Redesigning a nanobody against a DUF2007 domain-containing protein

The target was a DUF2007 domain-containing protein from Flavobacteriales.

Target sequence: MGLMKIFSGSEILAQALQAKIEAVGVNTIVKNNIQSAKLAGFGTADQAVEVFIQEIDFGKANPVIEEFRMSI

Starting nanobody, numbered sequentially along the chain: QVQLVETGGGLVQPGGSLKLSCAASGSISSFNSVGWYRQAPGKQRELVATMFSSGNTYSEDSVKGRFTISRDNAKNTVYLQMNSLKPEDTAVYYCNAFSSGFIPKSYWGQGTQVTVSS

Predicted starting complex, target first:
Amino acid sequence: MGLMKIFSGSEILAQALQAKIEAVGVNTIVKNNIQSAKLAGFGTADQAVEVFIQEIDFGKANPVIEEFRMSI
Amino acid sequence: QVQLVETGGGLVQPGGSLKLSCAASGSISSFNSVGWYRQAPGKQRELVATMFSSGNTYSEDSVKGRFTISRDNAKNTVYLQMNSLKPEDTAVYYCNAFSSGFIPKSYWGQGTQVTVSS
């Protein structure tokens, strides 16, 4: 069982989602690509932060992700 | 924008089999996961089985060994083969596709009824 991406966006939104997911007992991993995106000339880095979870945790995470989407 | 249509539900006796299909209007290989939830009367909707873009699969403990998820990318269709059906499998079965990204989103089908009864 591996990792799956659940979000790509700003650091602030990534941190907010991370907090909600971890509140239901699911560990998260954040990949911050802001510096790489700037070096490659892709404009703003507001979509450069990625959030991952373990695939096995998707059942717990999915309703939290849906609630998060509706709140923003 | 993505439409999911479930078929294959019906009435079946205990011990019987059914094969559910979920046809997607877009490419299923573009989703982070595509799978099946079910909801029995008076209960919360629960994940039954899903297939991730990695090719890994997940199945709930109560269905392991009895239900098998598979897909046909050319037909943009995900299947749930259900064997050794029990009355407690009675539920509406929903197809779900999840896409990550800037606006992470789940897409849901309308559901198909599965009834396991004598």
């Amino acid at each position: 069982m591996g990792l799956m991406k659940i979000f790509s966006g700003s650091e602030i939104l990534a941190q907010a989602l991370q907090a909600k997911i971890e509140a239901v007992g699911v560990n998260t991993i954040v990949k911050n690509n802001i510096q790489s995106a700037k070096l490659a000339g892709f404009g703003t880095a507001d979509q450069a932060v990625e959030v991952f979870i373990q695939e096995i945790d998707f059942g717990k995470a999915n309703p939290v992700i849906e609630e998060f989407r509706m709140s923003i | 924008q993505v439409q999911l249509v479930e078929t294959g539900g019906g009435l079946v006796q205990p011990g019987g089999s059914l094969k559910l299909s979920c046809a997607a209007s877009g490419s299923i290989s573009s989703f982070n996961s595509v799978g099946w939830y079910r909801q029995a009367p008076g209960k919360q909707r629960e994940l039954v089985a899903t297939m991730f873009s990695s090719g890994n699969t997940y199945s709930e403990d109560s269905v392991k060994g009895r239900f098998t998820i598979s897909r046909d990318n050319a037909k943009n269709t995900v299947y749930l083969q259900m064997n050794s059906l029990k009355p407690e499998d009675t539920a509406v079965y929903y197809c779900n596709a999840f896409s990550s990204g800037f606006i992470p989103k789940s897409y849901w089908g309308q559901g198909t009824q599965v009834t396991v009864s004598s």

All structures and binding effects described here came from computation, not measurement.

1. The first trial combined Y58→W in CDR2 with S100→D, I103→T and K105→N in CDR3. Binder Y58 had touched target M1 and I56, S100 target K5 and I6, and both I103 and K105 target R69. Bearing these substitutions, the binder was predicted to bind about as strongly, so the start remained the running best. D100 formed a salt bridge with target K5 and N105 a hydrogen bond to target R69, but binder P104 lost its packing on target F7 and I65. Gains and losses may have cancelled.

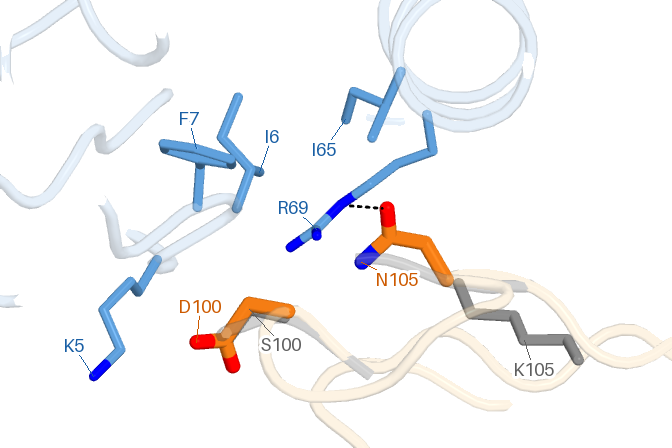
S100→D and K105→N near target K5, I6, I65 and R69, with old side chains gray, new ones orange and target residues blue. Throughout, dashed lines are the polar contacts of just the one model drawn; the discussion ignores those that don't recur across predictions.

2. F98→E replaced a CDR3 ring that had rested against target M4, I6, F58 and I65. With it in place, the binder was predicted to fall far short of the running best. No reliable binding geometry emerged, plausibly because burying a carboxylate in such a hydrophobic patch is costly.

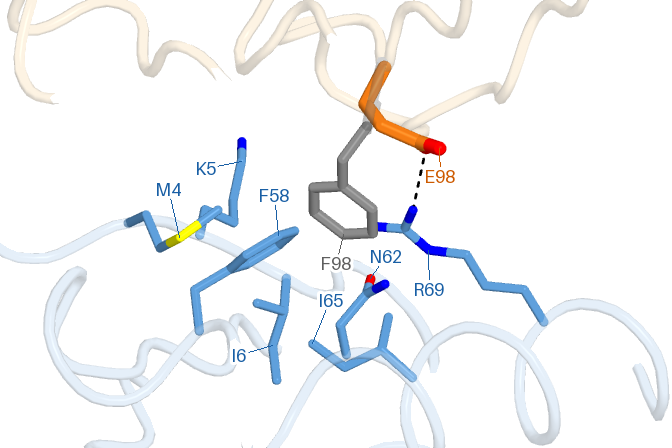
F98→E with target M4, I6, F58 and I65.

3. S33→A in CDR1 came with G101→D in CDR3. S33 had only grazed target F58, while G101 had shared a backbone hydrogen bond with target S8. In this variant, the modelled interaction was strengthened, making it the running best. A33 and binder T50 now packed against target F58, and binder S100 bonded to the backbone of target K5, although D101 had no stable partner. Closer nonpolar packing around the target's ring may have helped, but neither substitution was tested alone.

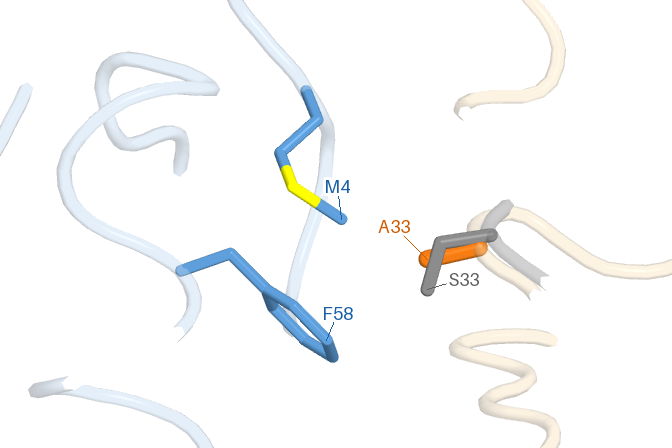
S33→A beside target M4 and F58.

4. T50→V, N56→D and Y58→S in CDR2 accompanied F98→W. T50 had touched target F58, N56 target M1 and E55, Y58 target I56, and F98 the hydrophobic patch. If these substitutions were made, the prediction indicated, binding would be severely compromised. The binder could not be placed with confidence. Tryptophan may have crowded the patch, or D56 may have repelled target E55.

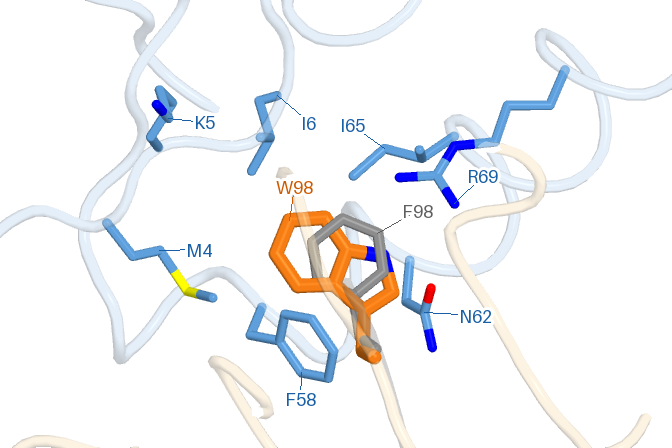
F98→W with target M4, I6, F58 and I65.

5. S106→N altered a CDR3 residue that had hydrogen-bonded to target N62. With it introduced, predicted affinity rose, and the substitution was carried forward. N106 kept that bond and also reached target E66. Elsewhere, binder F102 regained a backbone bond with target S8, while binder N96 lost a bond to target N62. The longer amide probably covered more of the helix while preserving a polar link.

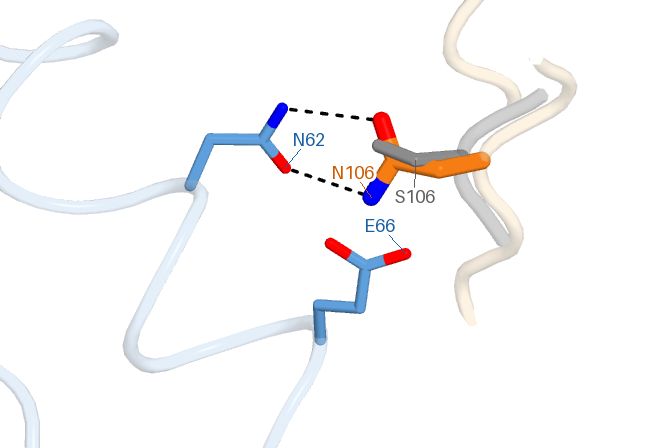
S106→N beside target N62 and E66.

6. N32→I, A33→H, N56→F and F102→M spanned all three CDRs. N32 had brushed target M4 and K5, A33 had touched target F58, N56 target M1 and E55, and F102 target S8 and Q47. Bearing these substitutions, the binder was predicted to bind much less strongly than the running best. It sat in a different orientation, with H33 at target R69 and F56 against target M4, E55 and F58. The bulkier residues perhaps could not fit the original arrangement.

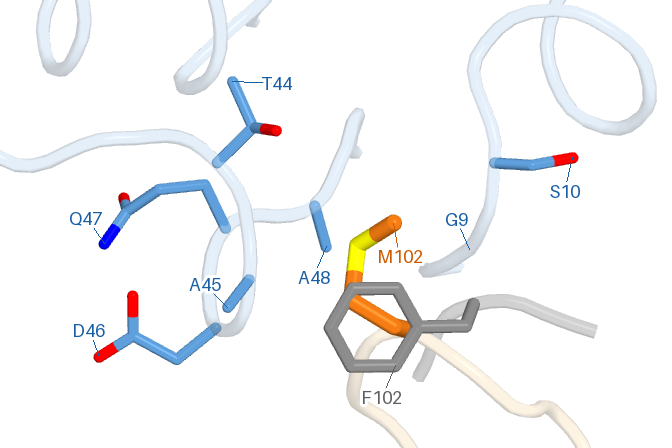
F102→M near target D46, Q47 and A48, with the old binder laid onto the new pose.

7. This trial made N32→D, A33→S, F98→V and N106→Y. N32 had skimmed target M4 and K5, A33 and F98 had met the hydrophobic patch, and N106 had contacted target N62 and E66. With these in place, the modelled binder greatly underperformed the running best. It shifted, bringing Y106 to target R69 and leaving D32, S33 and V98 without lasting contacts. Valine was probably too short to replace the ring, though the other substitutions may have contributed.

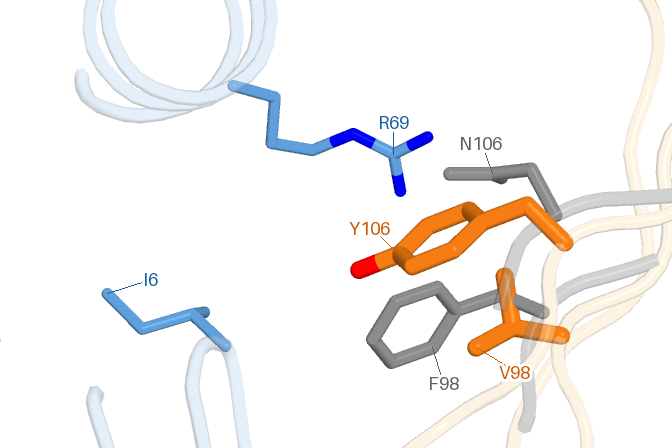
F98→V and N106→Y with target I6 and R69, the old binder overlaid on the new pose.

8. A33→L was paired with F102→S. A33 had lain against target F58, and F102 against target Q47 while bonding to target S8. In this variant, the predicted interaction was greatly weakened. L33 reached target M4 as well as F58, and S102 kept the backbone bond but lost target Q47. Binder S100 also stopped packing against target K5. Crowding by leucine or loss of the ring could have outweighed the added contact.

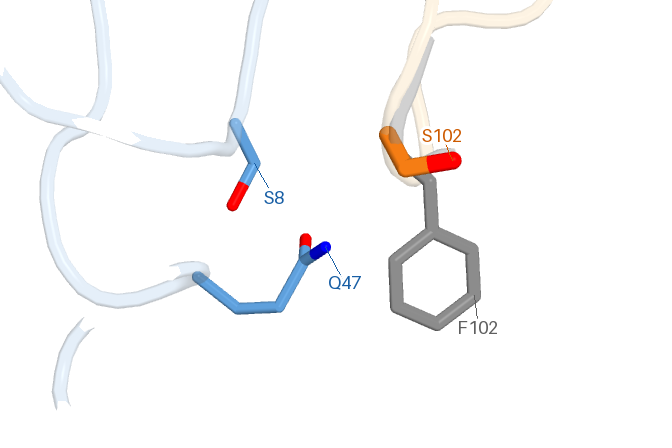
F102→S beside target S8 and Q47.

9. A33→T joined F102→R, P104→A and K105→R. A33 had touched target F58, F102 target S8 and Q47, P104 target F7, I65 and R69, and K105 the like-charged target R69. If these substitutions were made, binding would be expected to suffer. T33 packed against target M4 and F58, but R102 and A104 made only glancing contacts, and R105 left the charge conflict unresolved. Looser CDR3 packing was a likely cause.

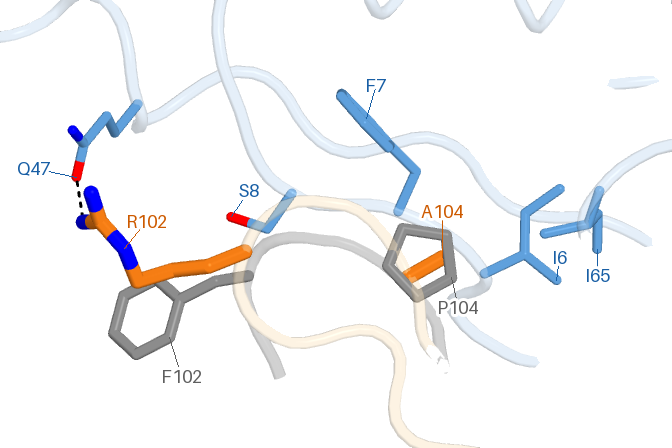
P104→A and F102→R near target F7, S8, Q47 and I65.

10. Y58→H, S100→A, I103→G and K105→Y came together. Y58 had touched target I56, S100 target K5 and I6, and I103 target R69 and I72, while K105 still lay beside target R69. With these introduced, computed affinity rose, giving a new running best. Y105 packed against target R69 and hydrogen-bonded to it, and binder D101 gained a salt bridge with target K5. H58 and A100 retained their predecessors' packing, whereas G103 made little contact and the bonds to the backbones of target K5 and S8 disappeared. Better charge matching may explain the gain, though no substitution was isolated.

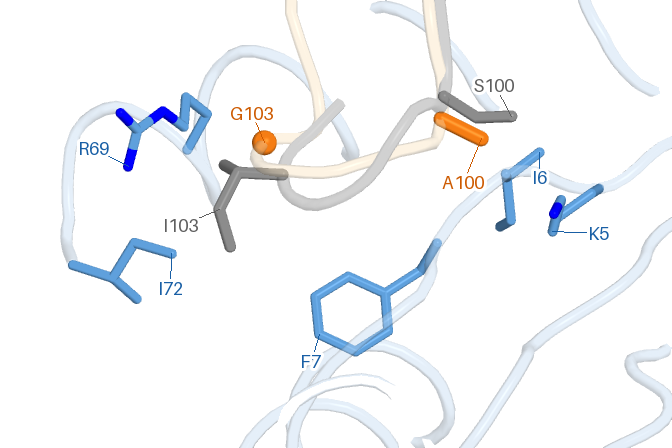
S100→A and I103→G near target K5, I6, R69 and I72.

11. T50→S, F52→W and S54→I in CDR2 accompanied F102→L. T50 had touched target F58, F52 target M1, M4, E55 and F58, and F102 target Q47; S54 had hydrogen-bonded to target E55. Bearing these substitutions, the binder was predicted to bind far less strongly. No dependable complex was obtained. Isoleucine lacks serine's hydroxyl, and tryptophan may have been too large, but the cause remained uncertain.

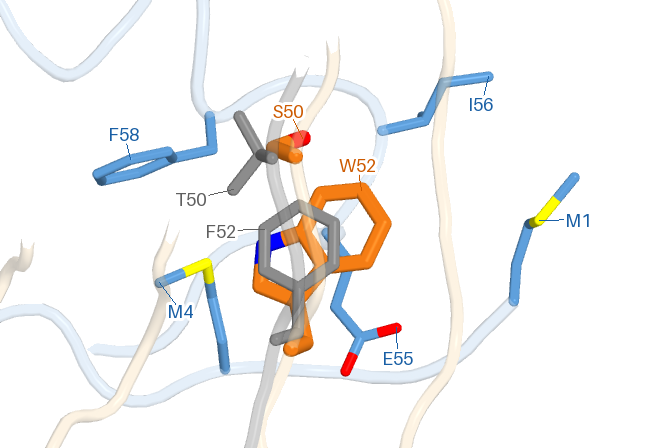
F52→W and T50→S with target M1, M4, E55 and F58.

12. F52→Y added a hydroxyl to the ring lying against target M1, M4, E55 and F58. With it in place, the binder roughly matched the running best in predicted binding, and F52 was retained. Y52 kept the packing and added a hydrogen bond to the backbone of target E55. That bond perhaps only repaid the cost of removing water from the hydroxyl.

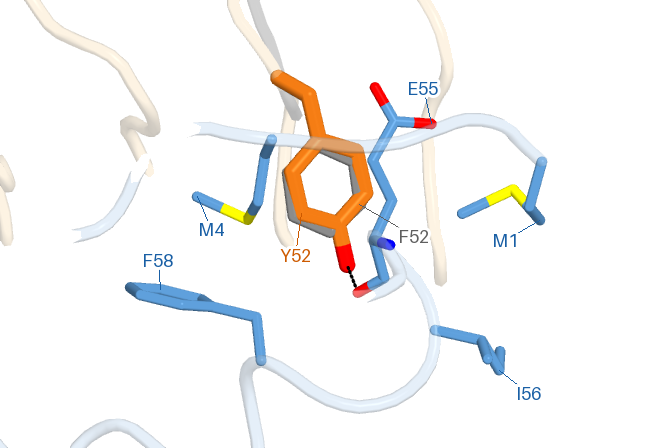
F52→Y beside target M1, M4, E55 and F58.

13. N56→H changed a CDR2 residue that had hydrogen-bonded to target E55. In this variant, the modelled interaction was essentially preserved, and the running best stayed unchanged. H56 kept the bond and packed against target M1 and E55, suggesting that either polar side chain could serve here.

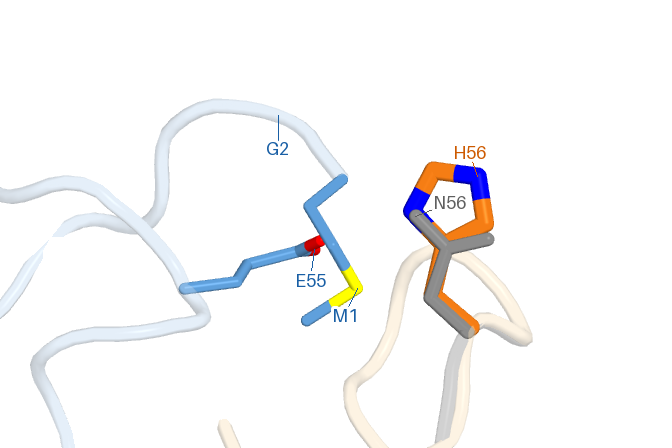
N56→H beside target M1, G2 and E55.

14. N32→D, F52→R, D101→S and Y105→D each altered charge. N32 had lightly touched target M4 and K5, F52 had covered target M1, M4, E55 and F58, D101 had paired with target K5, and Y105 with target R69. If these substitutions were made, binding would be expected to deteriorate sharply. The modelling gave no trustworthy placement. Likely liabilities included the loss of two rings and a salt bridge, and a charged arginine facing nonpolar residues.

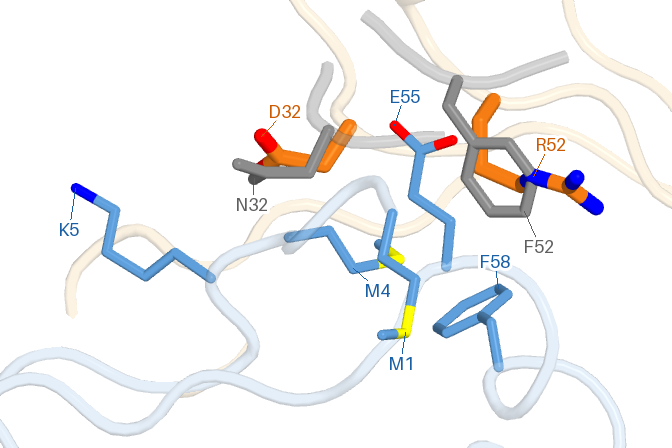
F52→R and N32→D with target M4, K5, E55 and F58.

15. D101→F and P104→D replaced, respectively, the salt-bridge partner of target K5 and the proline against target F7 and I65. With both introduced, predicted affinity fell steeply. Neither new residue made more than slight contact, and binder Y105 lost its hydrogen bond to target R69. Besides removing those interactions, the pair may have reshaped CDR3, since proline restrains the backbone.

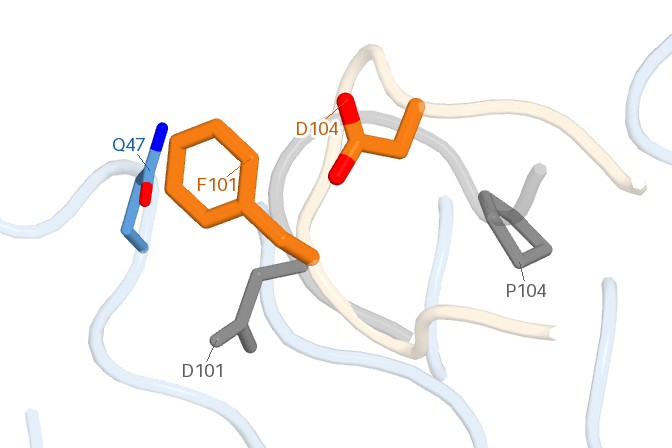
P104→D and D101→F with target Q47, the old binder laid onto the new pose.

16. S54→N, D101→M, P104→L and N106→H were combined. S54 had contacted target E55, D101 target K5, P104 target F7 and I65, and N106 target N62 and E66. Bearing these substitutions, the binder was predicted to bind much less strongly. N54, L104 and H106 kept or extended the earlier contacts, but M101 found no steady partner and binder Y105 came away from target R69. Those losses at the target's basic residues probably outweighed the extra packing.

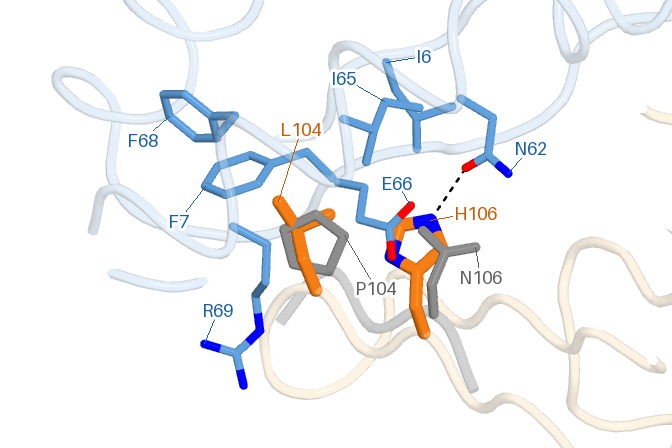
P104→L and N106→H near target F7, N62, I65, E66 and R69.

The best design overall came from trial 10 and was predicted to bind far better than the start. It carried S33→A, Y58→H, S100→A, G101→D, I103→G, K105→Y and S106→N, and its interface was modelled with confidence.

Final sequence: QVQLVETGGGLVQPGGSLKLSCAASGSISSFNAVGWYRQAPGKQRELVATMFSSGNTHSEDSVKGRFTISRDNAKNTVYLQMNSLKPEDTAVYYCNAFSADFGPYNYWGQGTQVTVSS

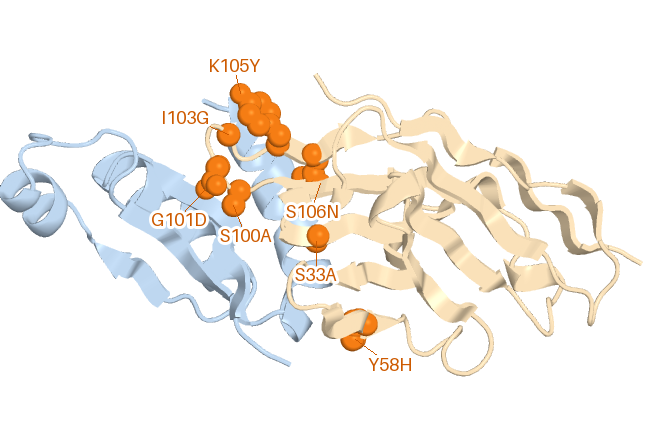
The final complex, with the target pale blue, the binder pale orange and side chains that differ from the start as orange spheres.

The predictions favored a binder that covered the target's hydrophobic patch of M4, I6, F58 and I65, using phenylalanine at binder position 98 and phenylalanine or tyrosine at 52. The smaller binder residues A33, T50 and A100 filled in around them, and P104 lay against target F7 and I65.

Around that core, the predictions favored polar partners: binder S54 and asparagine or histidine at 56 for target E55, D101 for target K5, and Y105 for target R69. Binder N106, the only substitution to give a predicted gain on its own, met target N62 and E66 alongside framework Y37 and W108.

Designs fared worse in the predictions when they placed charge at binder positions 52, 98 or 104, resized F98, enlarged A33, or gave up D101, F102 or P104. Apart from F98→E, these warnings came from combined substitutions, so they remained tentative for any single position. Added contacts alone did not ensure a predicted gain, especially when existing ones were lost.